# Mutating an antibody against biotin carboxyl carrier protein

The target is the biotin carboxyl carrier protein of acetyl-CoA carboxylase, from Bacillota. The site combines strands with a loop rich in alanine and glycine, whose small residues leave the backbone accessible.

Target sequence: MDTAKIKEIISIFESSTLSSMHLEADDMKITLKKEGSAAVSAPLSISVPTPEAAVPVLEQPAQPAAQGDAVRSPLVGTFYAAPGAGAKPYVEVGSTVKEGDILCIIEAMKVMNEIHAPRAGVIKEIRVKDGDMVQFDEELMVIGD

The binder is an antibody Fv with a heavy chain (HC) and a light chain (LC), each numbered sequentially rather than by an antibody scheme.

Starting design: VH: QVQLQESGPGLVKPSETLSLTCTVSGFSVSSYPLHWVRQAPGKGLEWLGVIYKNGDTNYNTPFTSRLTISVDTSKNQFSLKLSSVTAADTAVYYCAREEAFALDHWGQGTLVTVSS VL: EIVLTQSPDFQSVTPKEKVTITCRASQSVSKWLHWYQQKPDQSPKLLIKHATELQSGIPSRFSGSGSGTDFTLTINSLEAEDAATYYCQQTEDGILTFGQGTKLEIK

Co-folded model of the target and the binder:
């Protein structure tokens, strides 16, 4: 597995006008799509009108925006709650975490990517299960308090 | 190329400690969960335990008091120690790598006989 | 502890025939069931992971199906080299377990 080549492919896709790309090679399959790839580029933020009246916090009135942050997947891959077979999950609903604690793993291209807590808090919700395929920027869990 | 190779004494006296080393190449011992599995002559496979990337271990219930799995990252090896062995511990011992919750690569196995 | 019971324990089969081996778990293991092949005097080799996913390098005549408690390994058009013992394994639980094995002989 050549991570340098993967980075190059991602860079080419990000700088292109393509909305999706699918590559297959050997024991590797990559699918890239821009519609959900905006976490870093934030095109939804740009497309949101500046007037606050057009973007009220109506859709999730109990949203923990003031007290909870969604932890989002930085890549497309397979979600694992534990470090390996037979292990206890890194976290469960109600777990207290500190900034930097490992929350889960996203496996992409046989590389296990650890997802770390962006802040201290309590896990309020876990929205995915072991083995679920997750998309770029998909909400995995919510940290509150 | 991923490879695992078991090494250690083939004969161990009863009540002593069985000690085996798995030398790996093609990957780092610190990057994957690593397992020990054994197979008594003519019998099926028995899972012994695992060591995870962070050094935590998980052992099969009958072995929790006798089994130690450890890693030496400087030598790219991991090891098994099984104390107070009896004839029932005579088996072929395999080391194996875990990827995506399955044991995707195995060593060739080494026979350990427990006998006076 | 999750007990995996394979059926049959032993099967003698003519080449080119279809072979079916089953694995029943004492409680749900979801998709976390894997199949291994062990030829005489060799180490086990992963065939199928996650109940249905063919491991790289394994011939397409092997397939897996099932989820939960009932799983099947199928060999379509048996080859002589498939003579081996086959094991299922679950990795859902904190204690990992193997089935007792199914020995497959040719002729």
């Amino acid at each position: 597995m050549d991570t340098a080549k993967i980075k190059e492919i991602i860079s080419i896709f990000e700088s292109s006008t393509l909305s999706s790309m699918h590559l297959e090679a050997d024991d590797m399959k990559i699918t890239l799509k821009k519609e959900g790839s905006a976490a870093v580029s934030a095109p939804l933020s740009i497309s949101v009108p500046t007037p606050e009246a057009a973007v009220p916090v109506l859709e999730q009135p109990a949203q923990p925006a003031a007290q909870g942050d969604a932890v989002r997947s930085p890549l497309v891959g397979t979600f694992y709650a534990a470090p390996g077979a037979g292990a206890k999950p890194y976290v469960e609903v109600g777990s207290t975490v500190k900034e930097g604690d490992i929350l889960c793993i996203i496996e992409a291209m046989k590389v296990m990517n650890e997802i770390h807590a962006p802040r201290a808090g309590v896990i309020k919700e876990i929205r995915v299960k072991d083995g679920d395929m997750v998309q770029f920027d998909e909400e995995l869990m919510v940290i509150g308090d | 190329q991923v490879q695992l190779q078991e090494s250690g004494p083939g004969l161990v006296k009863p009540s002593e400690t069985l000690s085996l080393t798995c030398t790996v190449s093609g990957f780092s011992v610190s990057s994957y969960p690593l397992h020990w599995v054994r197979q008594a002559p003519g019998k099926g496979l028995e899972w012994l335990g695992v060591i995870y990337k962070n050094g935590d271990t998980n052992y099969n219930t009958p072995f929790t008091s006798r089994l130690t799995i450890s890693v030496d990252t400087s030598k790219n090896q991991f090891s098994l120690k099984l104390s107070s062995v009896t004839a029932a511990d005579t088996a072929v011992y395999y080391c194996a790598r875990e990827e995506a919750f399955a044991l995707d690569h195995w060593g060739q196995g080494t026979l350990v006989t427990v006998s006076s | 502890e999750i007990v995996l019971t394979q059926s049959p324990d032993f099967q003698s089969v003519t080449p080119k025939e279809k072979v079916t081996i089953t694995c029943r778990a004492s409680q749900s293991v979801s998709k976390w069931l894997h199949w291994y092949q062990q030829k005489p005097d060799q180490s086990p080799k992963l065939l199928i992971k996650h109940a249905t996913e063919l491991q790289s390098g394994i011939p397409s005549r092997f397939s897996g199906s099932g989820s939960g408690t009932d799983f099947t390994l199928t060999i379509n058009s048996l080859e002589a080299e498939d003579a081996a013992t086959y094991y299922c394994q679950q990795t859902e639980d904190g204690i990992l377990t193997f089935g007792q094995g199914t020995k497959l002989e040719i002729k």

The structures and binding outcomes described here are all computed, so they are plausible predictions and not measurements. Each design is made from, and compared with, the best one so far, called the incumbent.

## 1. HC Tyr52 to Phe

HC Tyr52, in CDR-H2, rests against target Gly84, Ala85 and Ala87 and hydrogen bonds to the backbone of those alanines. Does changing it to Phe improve binding?

No, predicted binding is worse, and the starting design remains the incumbent. The variant has no reliable pose, but the missing hydroxyl is a likely cause, since Phe cannot make those hydrogen bonds.

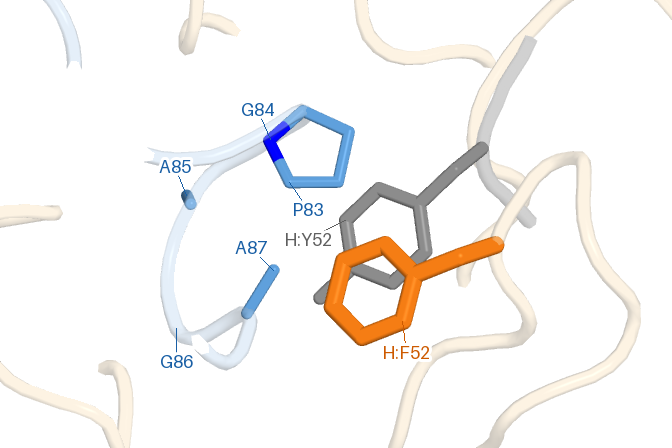
HC Tyr52 to Phe beside target Pro83 through Ala87, with the old side chain gray, the new one orange and target residues blue. Here and below, any dashes link polar atoms that lie close in one sampled model; a bond that most other predictions lack is treated as absent in the text.

## 2. HC Glu98 to Asn

HC Glu98, in CDR-H3, touches target Gly84 and Ala85 and hydrogen bonds to the Ala85 backbone. Does Asn here hurt or help?

It is predicted to hurt, and the incumbent stays. The complex cannot be modelled with confidence. Shorter and uncharged, Asn may be a poorer partner for the loop's backbone.

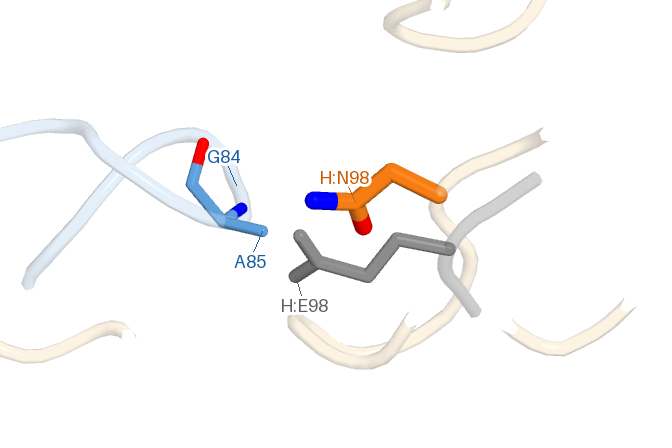
HC Glu98 to Asn, with target Gly84 and Ala85.

## 3. HC Phe101 to Tyr

HC Phe101, in CDR-H3, lies against target Tyr80, Gly84 and Ala85. Does mutating it to Tyr compromise binding?

No, it is a large predicted improvement, and this design becomes the incumbent. Tyr keeps those contacts, reaches target Asp130, and hydrogen bonds to Asp130 and the Ala82 backbone. HC Ala100 also comes to rest on target Tyr80. The added hydroxyl probably anchors a ring that already fits.

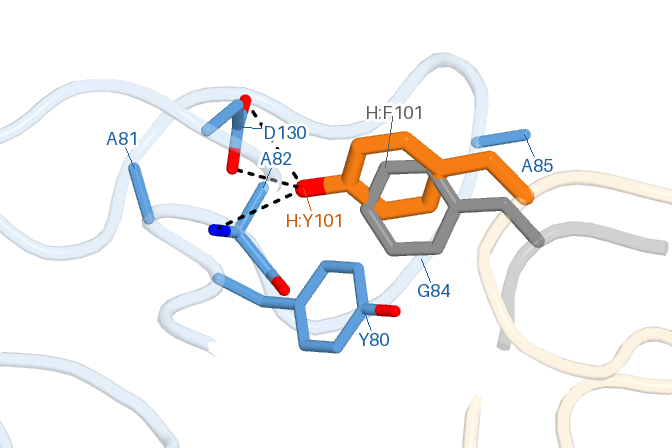
HC Phe101 to Tyr, with target Tyr80, Ala82, Gly84, Ala85 and Asp130.

## 4. HC Tyr101 to Phe and LC Leu96 to Val

HC Tyr101 hydrogen bonds to target Ala82 and Asp130, while LC Leu96, in CDR-L3, touches target Ala85. Does changing them to Phe and Val weaken or strengthen the association?

It weakens it greatly in the prediction, so neither mutation is kept. No dependable pose emerges. Undoing the previous gain probably explains much of the loss, and the effect of the shorter Val cannot be separated.

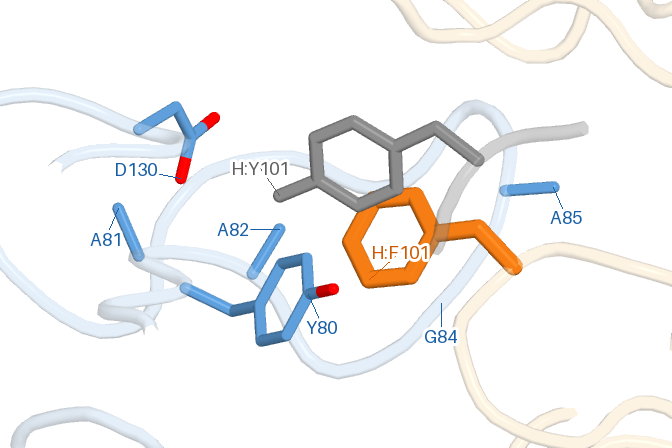
HC Tyr101 to Phe, with target Tyr80, Ala82 and Asp130.

## 5. HC Tyr52 to Trp and HC Tyr101 to Trp

These tyrosines hydrogen bond to the target loop, HC Tyr52 at Ala85 and Ala87 and HC Tyr101 at Ala82. Does Trp at both positions give better affinity than the incumbent has?

No, predicted affinity is far poorer, and the tyrosines stay. The pose is uncertain. Trp lacks the hydroxyl and needs more room, which could matter at either position.

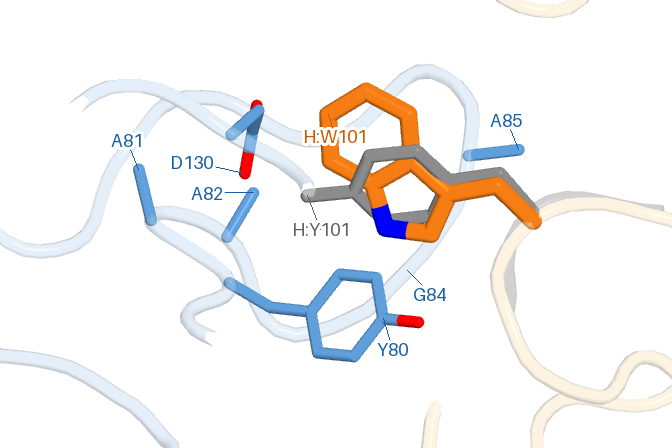
HC Tyr101 to Trp, laid onto the earlier design's pose, with target Tyr80, Ala82 and Asp130.

## 6. HC Ala100 to Asp and LC Thr91 to Met

HC Ala100, in CDR-H3, touches target Tyr80, and LC Thr91, in CDR-L3, touches target Ala85. What follows from replacing them with Asp and Met?

Predicted binding is sharply reduced, and the incumbent stands. There is no trustworthy pose to inspect. Asp might be repelled by nearby target Glu107, or Met might crowd Ala85, but the pair does not reveal which is responsible.

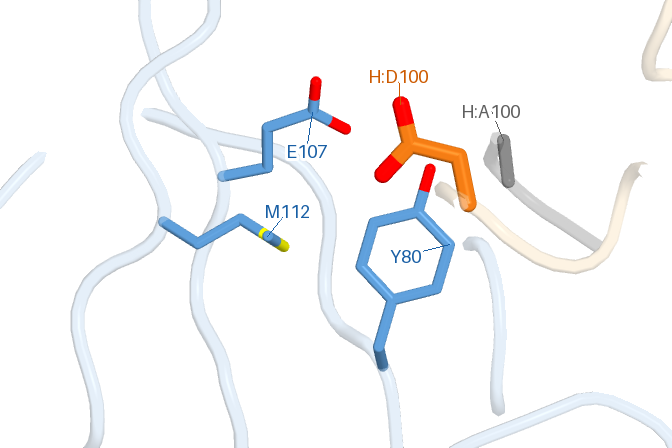
HC Ala100 to Asp, with target Tyr80, Glu107 and Met112.

## 7. HC Lys53 to Ile

HC Lys53, in CDR-H2, forms a salt bridge with target Glu114 in the starting design but has no consistent contact in the incumbent. Does Ile improve binding?

No, computed binding is worse, so Lys stays. Ile makes no lasting contact either, leaving the result unexplained by contacts. A looser attraction between Lys and the target's acidic residues is one possibility.

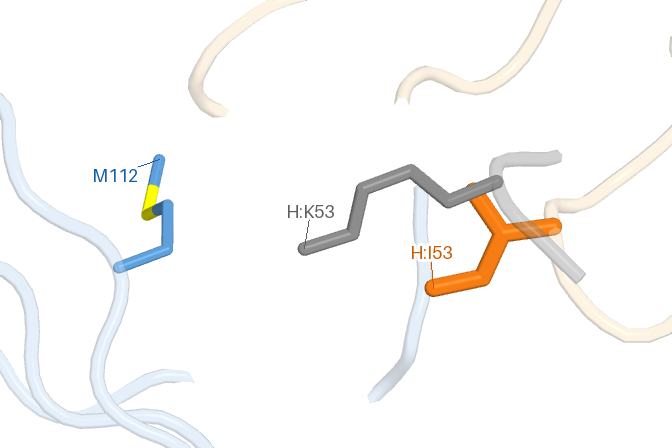
HC Lys53 to Ile, with target Met112.

## 8. HC Tyr101 to Met

HC Tyr101 sits against target Tyr80, Gly84, Ala85 and Asp130, hydrogen bonding to Ala82 and Asp130. Does Met hurt or help?

It hurts predicted binding and is dropped. Met still meets target Tyr80, Gly84 and Ala85, but the hydrogen bonds and the Asp130 contact vanish, and HC Ala100 loses target Tyr80. Hydrophobic contact alone seems unable to replace Tyr.

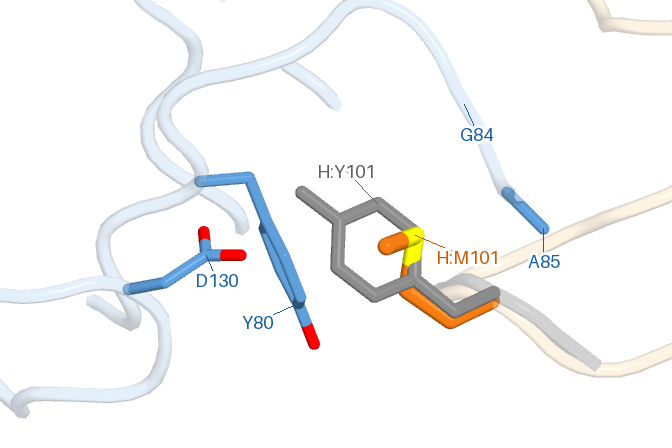
HC Tyr101 to Met, with the old binder laid onto the new pose beside target Tyr80, Gly84, Ala85 and Asp130.

## 9. HC Tyr52 to Asn

HC Tyr52 covers target Gly84, Ala85 and Ala87 and bonds to the loop's backbone. Does Asn compromise binding relative to the incumbent?

Yes, it is predicted to, and Tyr is retained. Asn only grazes target Pro83, Gly84 and Ala87. Taken with the Phe result, this suggests that the position needs a polar group together with the ring's reach.

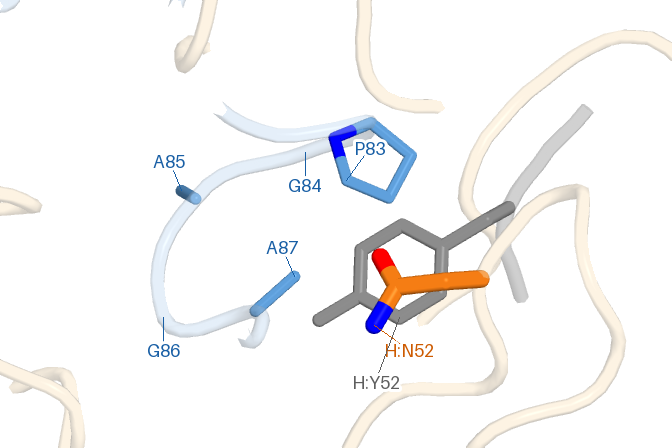
HC Tyr52 to Asn, with target Pro83 through Ala87.

## 10. HC Tyr101 to Trp and LC Leu96 to Ile

HC Tyr101 links target Ala82 and Asp130, and LC Leu96 leans on target Ala85. Does the variant with Trp and Ile weaken or strengthen the association?

It weakens the modelled association and is set aside. Ile still touches Ala85. Trp contacts target Tyr80, Gly84, Ala85 and Asp130 but makes no hydrogen bonds, a likely cost. HC Ala100 also loses target Tyr80, and LC Lys49 comes near the similarly charged target Lys110. Neither mutation is tested alone.

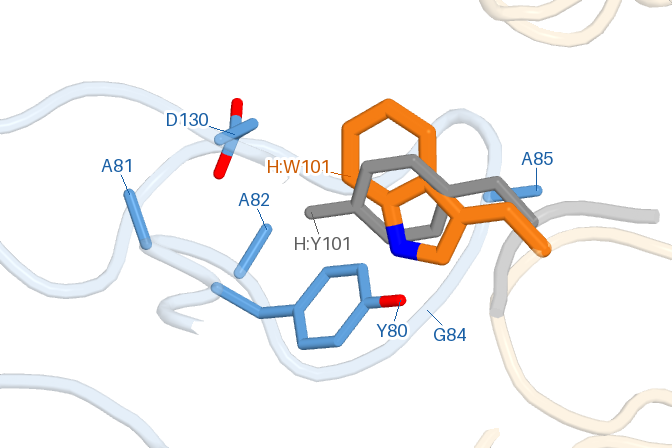
HC Tyr101 to Trp, with target Tyr80, Ala82, Ala85 and Asp130.

## 11. HC Ala100 to Gly

HC Ala100 rests on target Tyr80. Does trimming it to Gly give better affinity than the incumbent has?

Yes, predicted affinity is better, and this design is the new incumbent. Gly only brushes target Tyr80 and Met112, so the contacts do not explain the gain. Its backbone freedom may let CDR-H3 settle more comfortably.

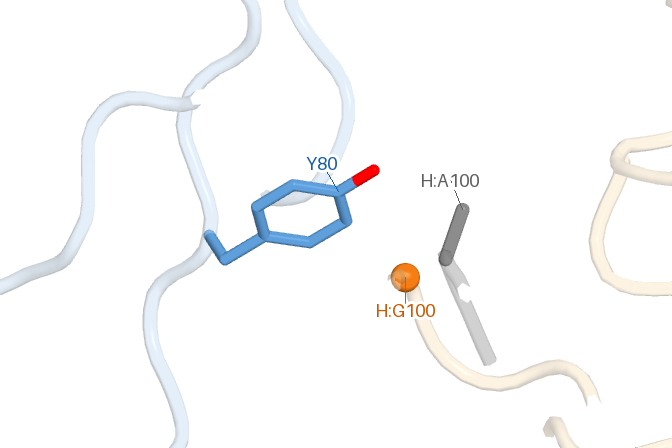
HC Ala100 to Gly, with target Tyr80.

## 12. HC Pro33 to Leu

HC Pro33, in CDR-H1, makes faint contact with target Pro83 and Gly84. What does Leu here mean for binding?

Predicted binding is reduced, so Pro stays. Leu touches the same residues just as lightly, while HC Tyr52 loses its packing against target Ala85. Pro may help by keeping its neighbours in position.

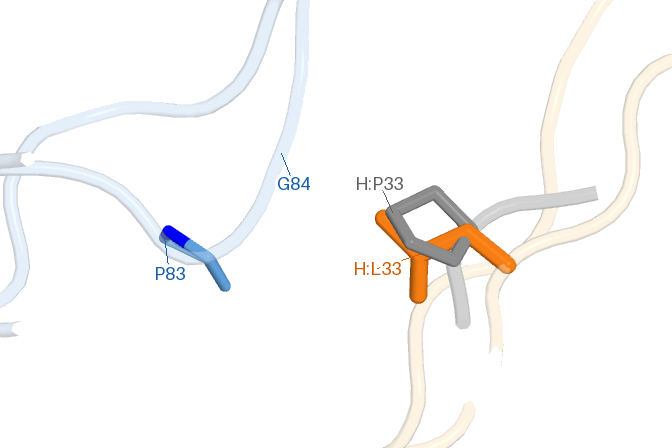
HC Pro33 to Leu, with target Pro83 and Gly84.

## 13. HC Glu98 to Leu

HC Glu98 meets target Gly84 and Ala85, with a hydrogen bond to the latter's backbone. Does Leu improve binding?

No, it makes predicted binding much worse, and Glu is kept. The variant has no convincing pose. Leu's side chain cannot hydrogen bond, and since Asn also falls short, a carboxylate at Glu's length is probably what suits this spot.

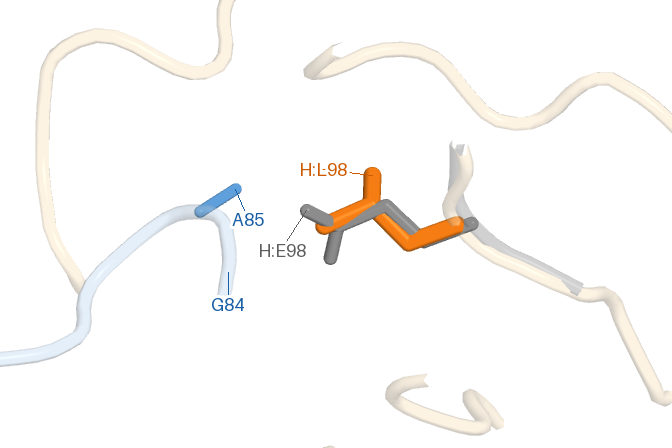
HC Glu98 to Leu, laid onto the earlier design's pose, with target Gly84 and Ala85.

## 14. HC Gly100 to Phe

HC Gly100 scarcely reaches target Tyr80 and Met112. Does Phe hurt or help?

Neither, as predicted binding is about the same, and the incumbent keeps Gly. Phe lies against target Tyr80, Glu107, Lys110 and Met112, and HC Asn58 gains a hydrogen bond to the target Gly86 backbone. However, LC Lys31 loses contact with target Gly131, and LC Lys49 loses a salt bridge to target Glu107. There appears to be room for a ring, but gains and losses may cancel.

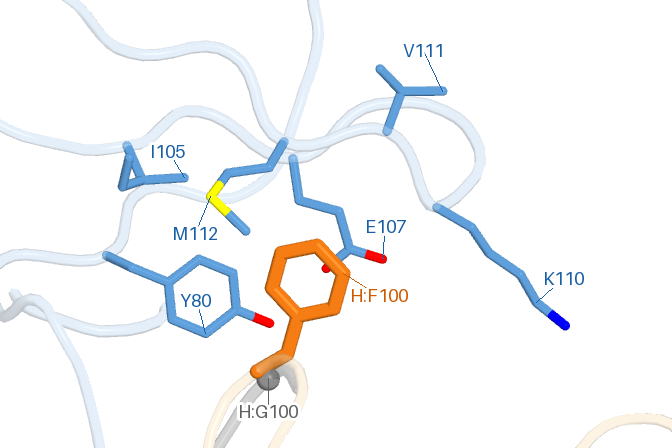
HC Gly100 to Phe, with the old binder laid onto the new pose beside target Tyr80, Glu107, Lys110 and Met112.

## 15. HC Ser31 to Asn and HC Glu99 to Arg

HC Ser31, in CDR-H1, has no stable target contact. HC Glu99, in CDR-H3, touches target Met112 and sits near another negative charge, target Glu107. Does changing them to Asn and Arg compromise binding?

No, predicted binding improves greatly, and both mutations enter the incumbent. Asn contacts target Glu24 and Lys29 and hydrogen bonds to the backbone of Ala25 and Met28. Nearby, HC Phe27 meets target Asp26, HC Ser28 bonds to Asp26 backbone to backbone, and HC Tyr32 meets target Ala25.

Arg forms a salt bridge with target Glu107 and lies along Met112 and Lys110, despite the latter's positive charge. Turning repulsion into attraction and engaging CDR-H1 are both plausible reasons, but neither mutation can be credited alone.

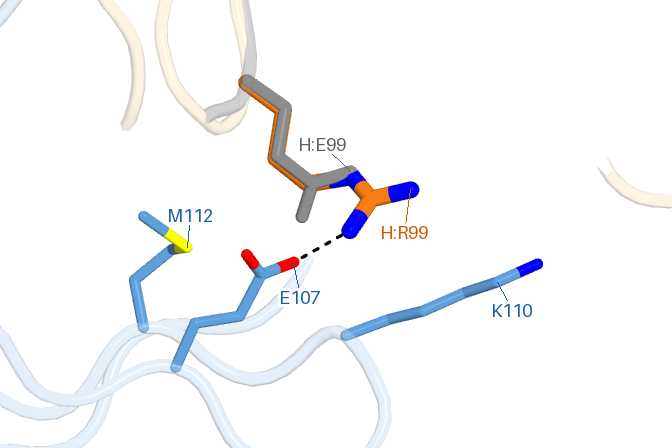
HC Glu99 to Arg, with the old binder laid onto the new pose beside target Glu107, Lys110 and Met112.

## 16. HC Gly26 to Lys

HC Gly26, in CDR-H1, skims target Asp26 and Asp27. Does Lys weaken or strengthen the association?

It does neither in the prediction, so Gly stays. Despite its complementary charge, Lys hardly touches these aspartates and forms no salt bridge, perhaps because it remains mostly in solvent.

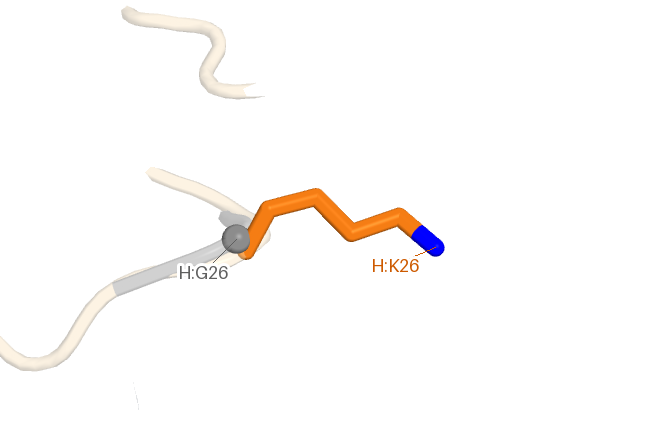
HC Gly26 to Lys, with no target residue close enough to be drawn.

## 17. LC Gly94 to Thr

LC Gly94, in CDR-L3, makes glancing contact with target Gly86. Does Thr give better affinity than the incumbent has?

No, expected affinity is about equal, and the incumbent is unchanged. Thr's contact with Gly86 is just as slight, suggesting a position at the edge of the interface.

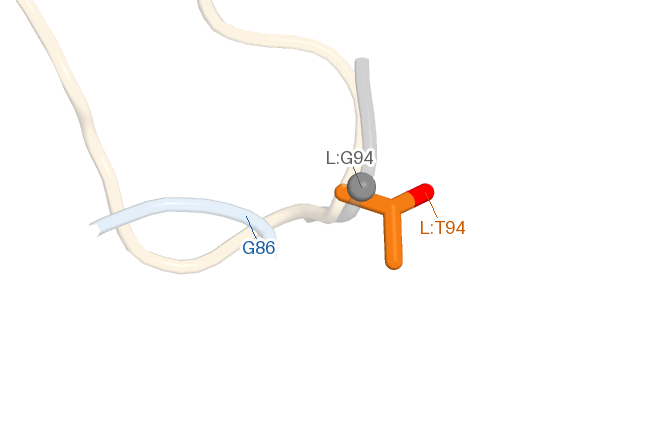
LC Gly94 to Thr, with target Gly86.

## Which design comes out best?

Design 15 does, with a confidently modelled interface and far better predicted binding than the start. It carries HC Ser31 to Asn, Glu99 to Arg, Ala100 to Gly and Phe101 to Tyr, and its LC is unchanged.

Final design: VH: QVQLQESGPGLVKPSETLSLTCTVSGFSVSNYPLHWVRQAPGKGLEWLGVIYKNGDTNYNTPFTSRLTISVDTSKNQFSLKLSSVTAADTAVYYCARERGYALDHWGQGTLVTVSS VL: EIVLTQSPDFQSVTPKEKVTITCRASQSVSKWLHWYQQKPDQSPKLLIKHATELQSGIPSRFSGSGSGTDFTLTINSLEAEDAATYYCQQTEDGILTFGQGTKLEIK

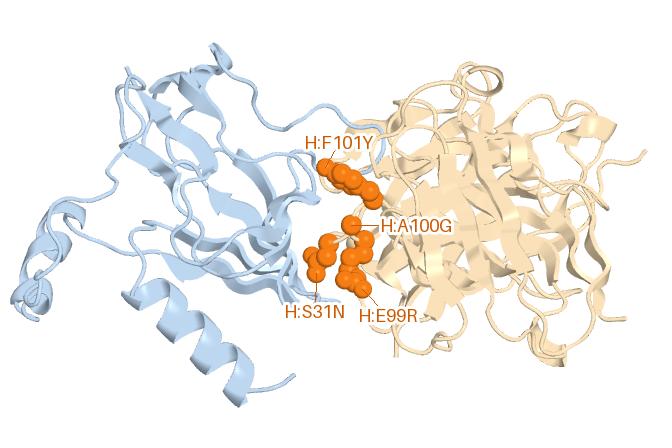
The whole final complex, with the target pale blue, the binder pale orange and the side chains that differ from the start as orange spheres.

## What does this target want from a binder?

The predictions favor side chains that hydrogen bond to the target's backbone from Ala81 to Ala87: Tyr at HC 52, Glu at HC 98 and Tyr at HC 101, which also bonds to target Asp130. Around this core, LC Thr91 and Leu96 contact target Ala85, LC His50 meets target Tyr80, and LC Lys31 and Trp32 cover target Gly131.

They also favor Asn at HC 31 and Arg at HC 99 as a pair, facing the target's Ala25 and Met28 backbone and Glu107 respectively. Positive charge seems useful where it can reach an acid. In the final model, HC Lys53 pairs with target Glu24 and Glu114, and HC Arg97 with target Asp26. At HC 100, Gly is preferred to Ala and Phe does about as well as Gly, while HC 33 prefers Pro to Leu.

The predictions argue against replacing the core's hydrogen bonding side chains, even with close relatives, and against combining Asp at HC 100 with Met at LC 91. Adding Lys at HC 26 or Thr at LC 94, on the rim, brings no predicted gain.